Q: How can a small helical protein cover a patch of aromatic and aliphatic side chains while accommodating the charges around it? The target is an ArnR1-like winged helix-turn-helix domain-containing protein from a Thorarchaeota archaeon, and the binder has 87 residues.

Target: MSRKKVYRSKMRILADMMRAVQEAGVEGAGPTKILYAANLSHDRLTQYLEELLEKELITILDSNCSNKTYLLTDKGREFLREFVKVERFSEAFGIEI

Starting binder: SSEKIEALKEFLQSIGSILNLGDPEMQELYKEGIKKLLKNESLLSRVPPEIREKLIQIKDLLGSGNEDDKEEILKILDEVIEILENQ

This is the structural model for those sequences.
Amino acid sequence: MSRKKVYRSKMRILADMMRAVQEAGVEGAGPTKILYAANLSHDRLTQYLEELLEKELITILDSNCSNKTYLLTDKGREFLREFVKVERFSEAFGIEI
Amino acid sequence: SSEKIEALKEFLQSIGSILNLGDPEMQELYKEGIKKLLKNESLLSRVPPEIREKLIQIKDLLGSGNEDDKEEILKILDEVIEILENQ
Repeated sequence: MSRKKVYRSKMRILADMMRAVQEAGVEGAGPTKILYAANLSHDRLTQYLEELLEKELITILDSNCSNKTYLLTDKGREFLREFVKVERFSEAFGIEI
Repeated sequence: SSEKIEALKEFLQSIGSILNLGDPEMQELYKEGIKKLLKNESLLSRVPPEIREKLIQIKDLLGSGNEDDKEEILKILDEVIEILENQ
């Protein structure tokens, strides 16, 4: 059994995925781009994409092809703006969140 | 320092936005942040003592899902932010 050197909370992982989607702009991000940008396993990618869709933080740009692309919703953009404030709070007070 | 007070104000202001998102995991994140903040005696000694009690009230109300509790959280948040800005 090995420990990870850096452990990310679930909420930080979701934020990293959404940042990858945001950086892709109007063309949207495919799953492979999200996988590598957020440093995920394939099982985690599938699980968390489904959760982001359920929470309405991302949406599917076009489902006509086998590879879906994802965009942030307005709710997803709001989530990212607020998560930055949590990160600043965490750094200012040395609090792990 | 004033940097820490500004970070605290931003964190508290963001609770209002997070309540609108309605995500239980996100509300638990803020609740944990408040719990850890309440253990920071260095900060709490620099603010009026009523802020501690108001932070406890917000912590206890977060995650309830009750609309009346949401309105109460927002009211208490406004009071805390006003106290901090009048420092």

A: Initially, the binder's helix 1 lies along target Glu82, Lys85, Phe89 and Phe93, while helix 2 meets target Met11, Phe79, Phe83 and Val86. Every structure and outcome here comes from prediction, with nothing measured.

Q: What does Ser17→Glu + Leu29→Ala do to the binder?

A: It is predicted to be harmless, and the parent sequence stays. Glu17 sets like charge beside target Glu82. In a shifted pose, Ala29 touches target Phe79 instead of Met11, Phe83, Val86 and Ile97. The contacts don't explain why this costs so little.

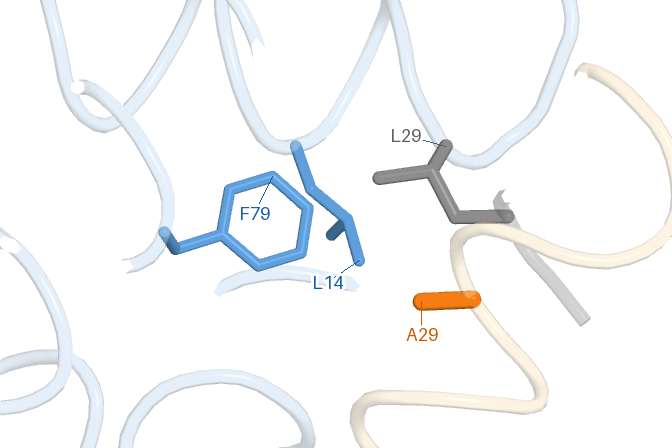
Leu29→Ala near target Leu14 and Phe79, old binder overlaid on the new pose, with the old side chain gray, the new orange and target residues blue. Throughout, dashed lines are the polar contacts of just the one model drawn; the text counts only contacts that most of the models share.

Q: And Ser17→Asn alone, in helix 1?

A: It ranks better and becomes the parent sequence. Asn17 keeps serine's packing against target Glu82 and adds a hydrogen bond, probably because its longer, neutral amide can reach the carboxylate.

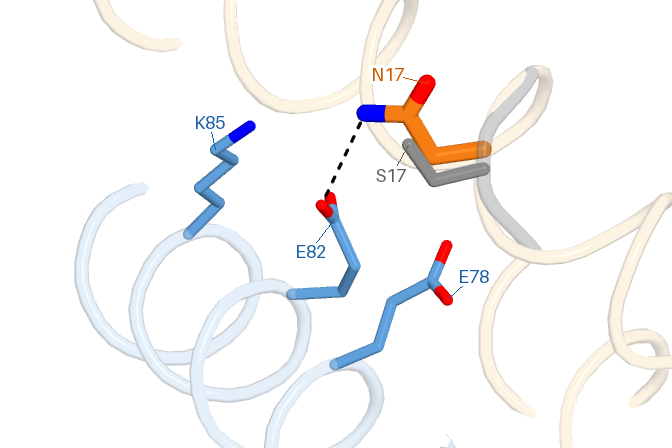
Ser17→Asn with target Glu78, Glu82 and Lys85.

Q: What about Leu8→Trp + Leu12→Lys + Tyr30→Phe + Ile76→Leu?

A: This mutant is a better predicted binder, and all four substitutions carry forward. The pose shifts, and Trp8 covers target Phe89 as well as Phe93. Tyr30 touched target Val86, whereas Phe30 meets Met11, Phe79, Glu82 and Phe83, mostly nonpolar surroundings that may suit a ring without a hydroxyl. Binder positions 12 and 76 make no lasting contact. No substitution can be credited alone.

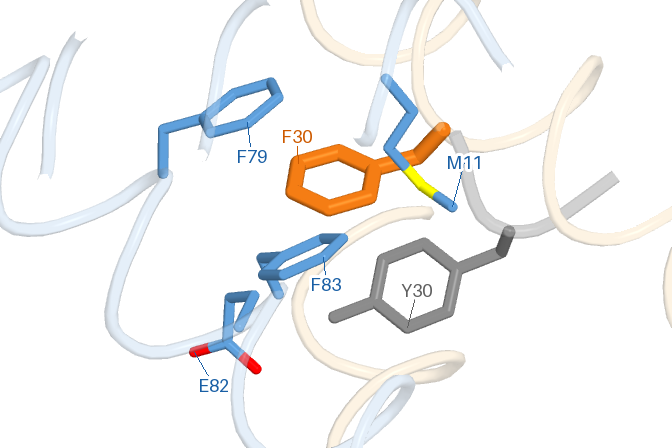
Tyr30→Phe with target Met11, Phe79, Glu82 and Phe83, old binder overlaid on the new pose.

Q: How does Lys4→Glu + Leu21→Ile + Leu29→Asp fare?

A: It ranks far worse. Glu4 only grazes target Phe93, and Ile21 loses leucine's contact with target Glu78. Leu29 rested against target Lys10, Leu14, Lys55 and Phe79; Asp29 pairs with Lys55 but sits near Glu51, so lost packing and repulsion may outweigh the salt bridge.

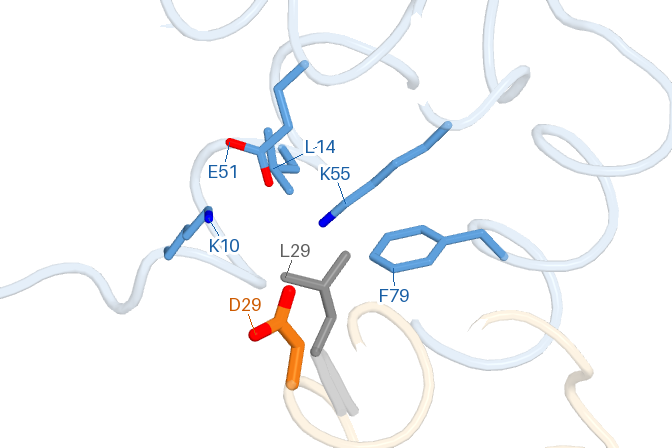
Leu29→Asp with target Lys10, Leu14, Glu51, Lys55 and Phe79.

Q: What happens with Asn17→Leu + Asp23→Ser + Asn40→Tyr + Ser42→Thr?

A: The set is computed to be strongly unfavorable, with no reliable placement of the binder. Leucine cannot supply Asn17's hydrogen bond to target Glu82, nor serine Asp23's salt bridge to target Lys75. Either might matter, as might the larger side chains at 40 and 42, near target Ile95.

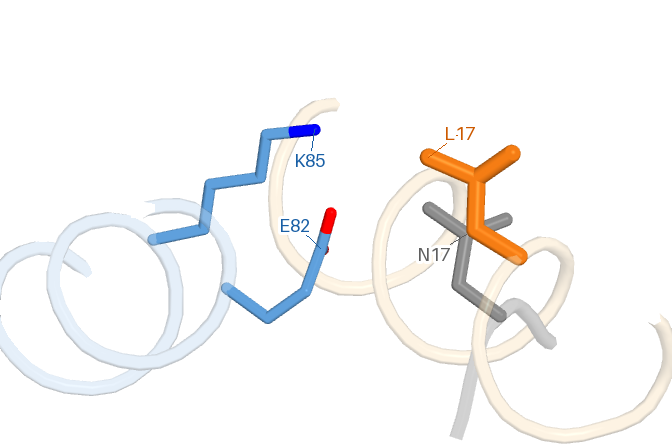
Asn17→Leu with target Glu82 and Lys85.

Q: And Leu21→Ile + Gly33→Asp?

A: The pair is expected to enhance affinity and joins the parent sequence. Ile21 moves from target Glu78 to Phe79, a natural partner for a hydrocarbon. In helix 2, where glycine only brushed target Met11, Asp33 hydrogen-bonds to target Ser9. Binder Met26 also gains target Met11 and Leu14.

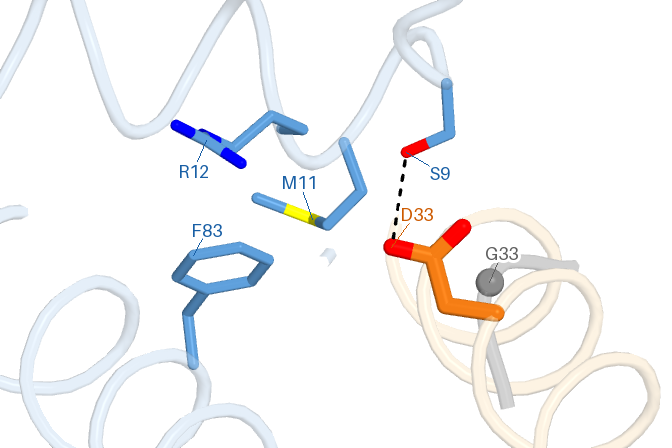
Gly33→Asp with target Ser9, Met11, Arg12 and Phe83.

Q: What of Phe11→Val + Phe30→Val + Ile34→His + Leu37→Asn?

A: The mutant is a far poorer predicted binder, with no dependable pose. Binder Phe11 and Leu37 covered target Phe89, and Phe30 lay against target Met11 and Phe83. Smaller or polar replacements probably strip away too much nonpolar surface.

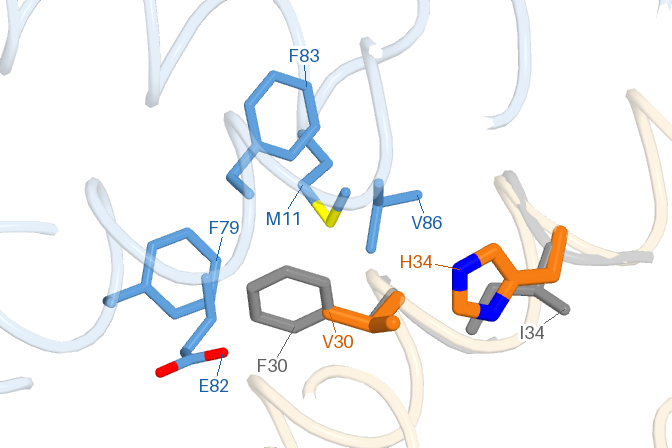
Phe30→Val and Ile34→His with target Met11, Phe79, Glu82, Phe83 and Val86.

Q: How about Phe11→Tyr + Asn40→Phe?

A: This is predicted to be very harmful, and the pose becomes uncertain. Tyrosine adds a hydroxyl where Phe11 met target Phe89, while a ring replaces the loop asparagine beside target Ile95. Either a buried hydroxyl or crowding could be responsible.

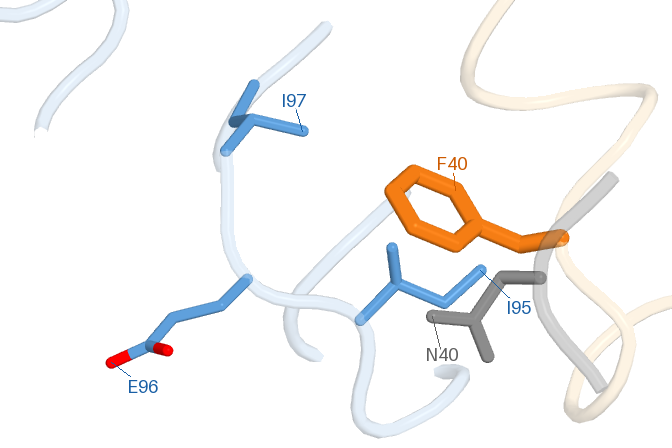
Asn40→Phe with target Ile95, Glu96 and Ile97.

Q: And Phe11→Ile + Ser14→Arg + Ile21→Leu?

A: It ranks much worse, with no trustworthy pose. Ser14 hydrogen-bonded to target Glu82 and packed against Lys85, where arginine may be too bulky. The ring facing target Phe89 also disappears, and the side chain facing target Phe79 changes shape.

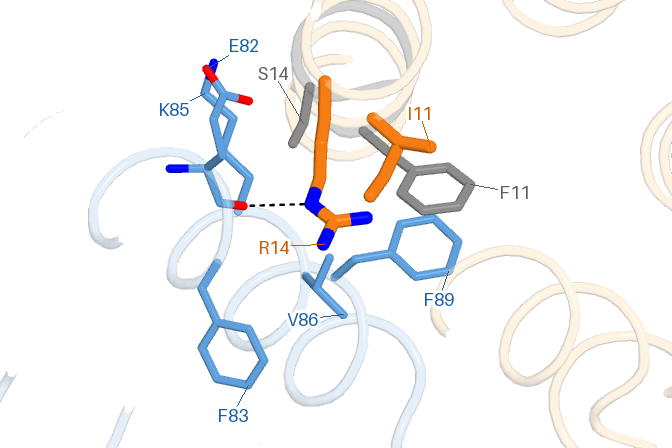
Ser14→Arg and Phe11→Ile with target Glu82, Phe83, Lys85, Val86 and Phe89.

Q: What does Ala7→Met + Ser14→Gly + Ile21→Leu do?

A: It ranks about level with the parent sequence, which is retained. Met7 reaches target Phe89, Ala92 and Phe93, and Leu21 touches target Glu78 and Phe79. Gly14 gives up serine's hydrogen bonds to target Glu82, so gains and losses may cancel.

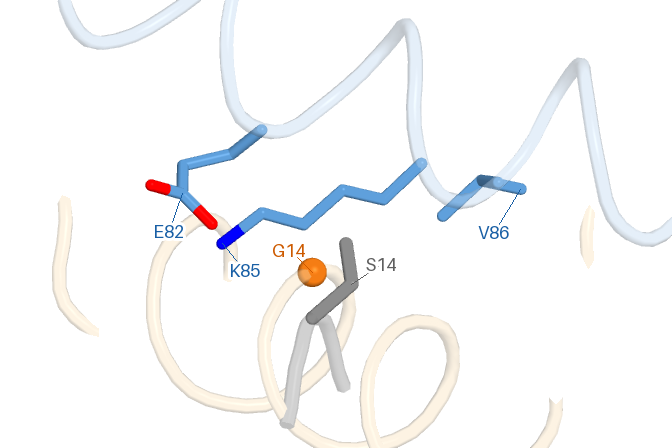
Ser14→Gly with target Glu82, Lys85 and Val86.

Q: What about Asn17→Asp + Ile21→Leu + Arg46→Lys?

A: These are expected to reduce affinity sharply. Leu21 and Lys46 preserve contacts with target Phe79 and Phe93, respectively. Asp17 gains a salt bridge to target Lys85 but trades its hydrogen bond to Glu82 for like charge. That trade is suspect, although Glu17 was tolerated in a parent sequence with no such bond to lose.

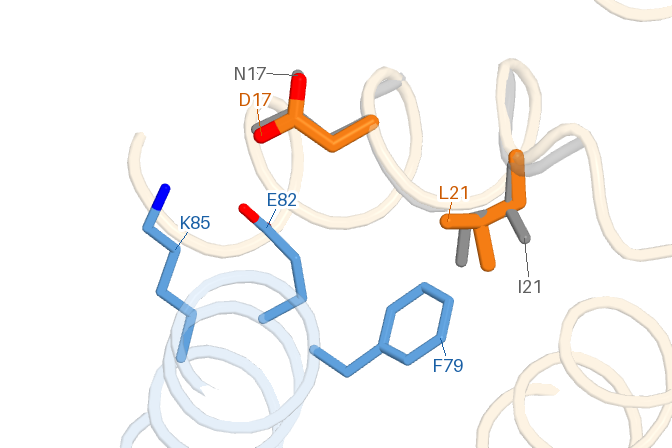
Asn17→Asp and Ile21→Leu with target Phe79, Glu82 and Lys85.

Q: And Glu10→Met + Ile21→Leu + Leu29→Gln?

A: The combination is computed to be highly unfavorable. Met10 hardly meets the target, and Leu21 slips from target Phe79 to Glu78. Gln29 keeps target Met11 but loses Lys10, while binder Met26 loses target Met11 and Leu14. Since alanine was tolerated at 29, polarity may matter more than size there.

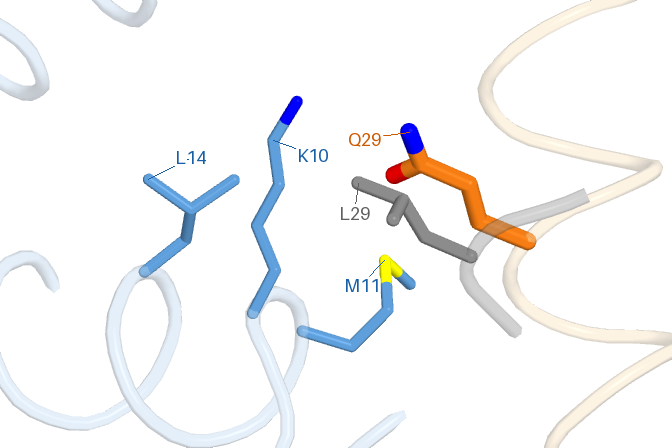
Leu29→Gln with target Lys10, Met11 and Leu14.

Q: How does Glu10→Val + Leu37→Met + Ser42→Asp + Leu43→Pro compare?

A: It is a much poorer predicted binder. Val10 packs against target Lys85, but Met37 and Asp42 both lose target Ile95, and Pro43 loses target Phe89. Proline may also distort helix 3.

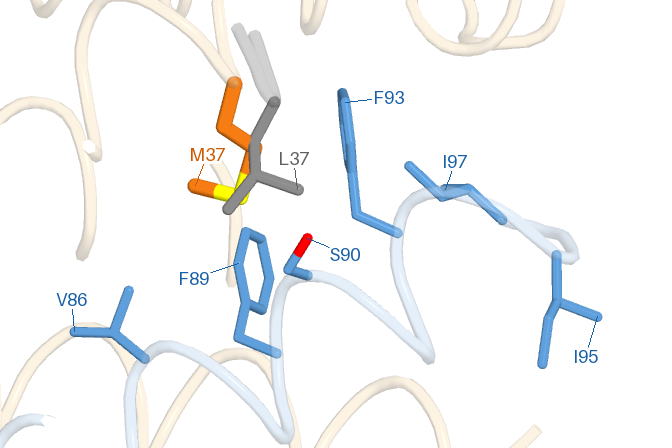
Leu37→Met with target Val86, Phe89, Ser90, Phe93, Ile95 and Ile97.

Q: What comes of Ala7→Leu + Ser14→Gly + Gly22→Val?

A: The trio is predicted to be helpful and enters the parent sequence. Where alanine skimmed target Phe89, Leu7 packs against Arg88, Phe89 and Ala92. Val22 gives the loop a new contact with target Phe79. Added nonpolar packing plausibly outweighs the hydrogen bonds to target Glu82 that Gly14 gives up.

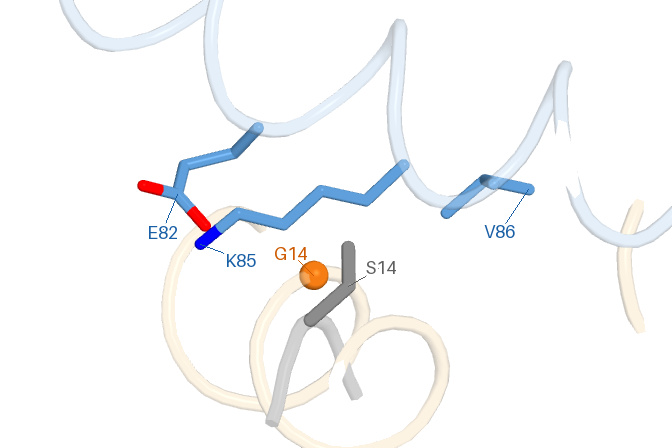
Ser14→Gly with target Glu82, Lys85 and Val86.

Q: And Ile34→Arg + Leu37→Gln, in helix 2?

A: They rank far worse. Ile34 scarcely reached target Val86, but Leu37 covered target Phe89, Ser90 and Ile95. The pose shifts and neither replacement holds a contact, suggesting that polar groups suit this patch poorly.

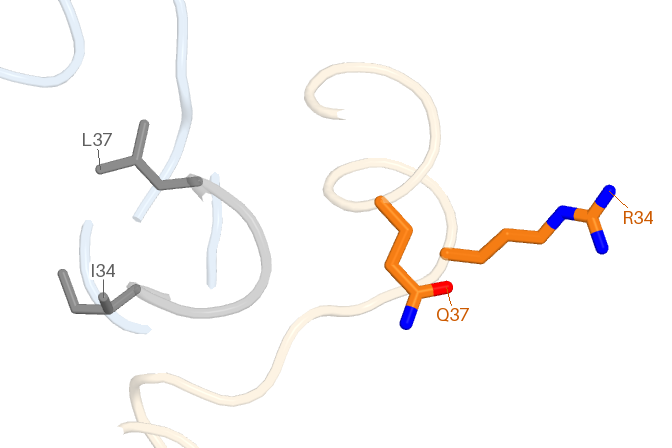
Leu37→Gln and Ile34→Arg, old binder overlaid on the new pose, with no target residue near enough to draw.

Q: What about Asn17→Trp + Asp23→Asn + Met26→Tyr + Leu43→Ile?

A: A large reduction in affinity is expected. Trp17 spreads over target Glu78, Phe79 and Glu82 but lacks the hydrogen bond, and Asn23 forfeits the salt bridge to target Lys55. Tyr26 loses target Met11 and Phe79, and Ile43 swaps target Phe89 for Ile95. Any of these could contribute.

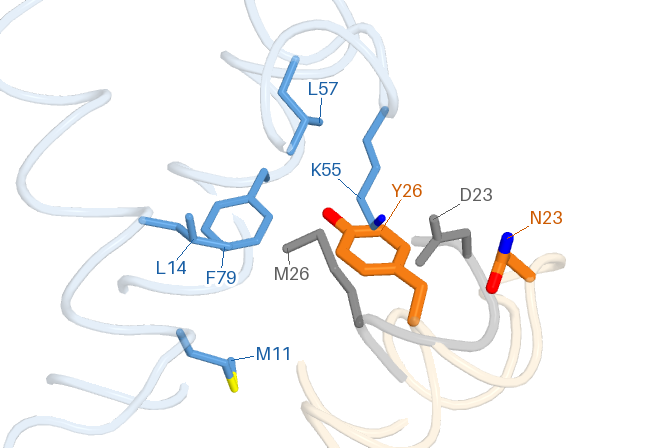
Met26→Tyr and Asp23→Asn with target Met11, Leu14, Lys55, Leu57 and Phe79.

Q: And Phe30→Tyr + Ser42→Ala?

A: This mutant ranks worse. Position 30 still meets target Met11, Phe83 and Val86, and position 42 target Ile95, so the contacts offer no explanation. Burying tyrosine's hydroxyl is one possible cost.

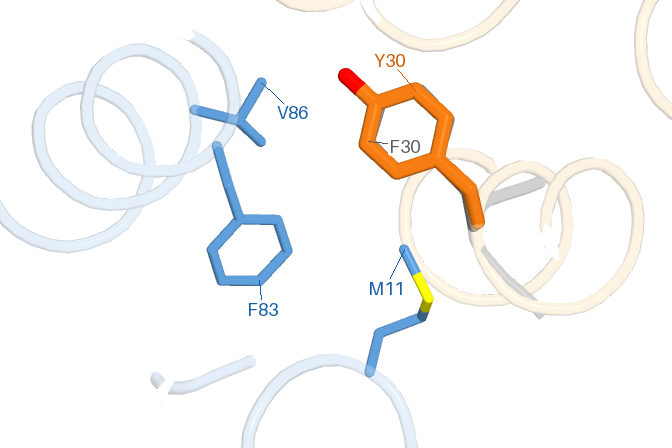
Phe30→Tyr with target Met11, Phe83 and Val86.

Q: What does Leu7→Met + Ile21→Leu do?

A: It is computed to be neutral, leaving the parent sequence in place. Met7 trades target Arg88 for Phe93, and binder Glu10 loses its salt bridge to Arg88. Leu21 matches isoleucine's contacts with target Lys75, Glu78 and Phe79. Both positions seem to accept similar hydrophobic residues.

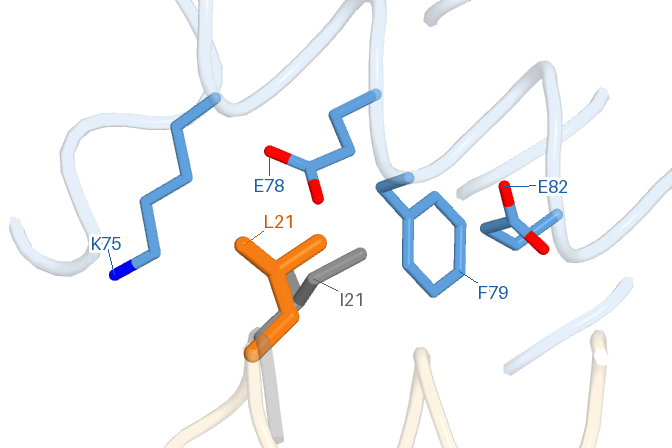
Ile21→Leu with target Lys75, Glu78, Phe79 and Glu82.

Q: Which design is best overall?

A: The one completed by Ala7→Leu + Ser14→Gly + Gly22→Val. It ranks far better than the start, and its predicted interface is confident.

Final binder: SSEKIELWKEFKQGIGNILNIVDPEMQELFKEDIKKLLKNESLLSRVPPEIREKLIQIKDLLGSGNEDDKEEILKLLDEVIEILENQ

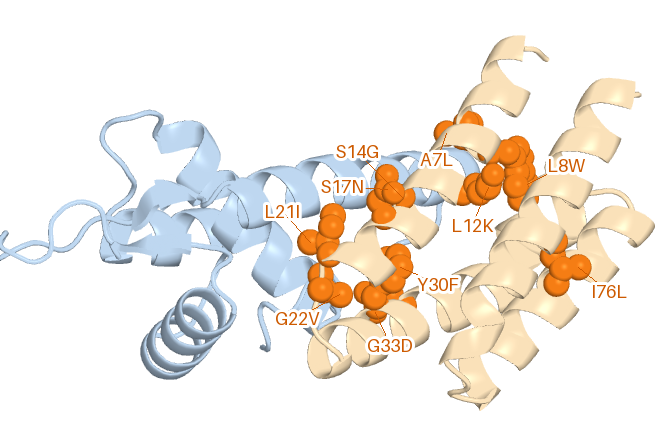
The whole final complex, target pale blue and binder pale orange, with side chains that differ from the start as orange spheres.

Q: What does this target want from a binder?

A: The predictions favor nonpolar cover for two patches. Binder Leu7, Trp8, Phe11, Leu37 and Leu43 surround target Phe89, while Ile18, Ile21, Val22, Met26 and Phe30 cover the region of target Met11, Phe79 and Phe83. Position 14 does well small, and 21 takes isoleucine or leucine.

Around these, they favor matched polar groups: Asn17 for target Glu82, Asp23 for target Lys55 and Asp33 for target Ser9. Only Asn17's benefit is seen in isolation.

They disfavor mutants that replace Phe11, Asn17 or Phe30, put polar residues at 29 or 37, add rings at 40 or put proline in helix 3, though each of those changes comes with other substitutions.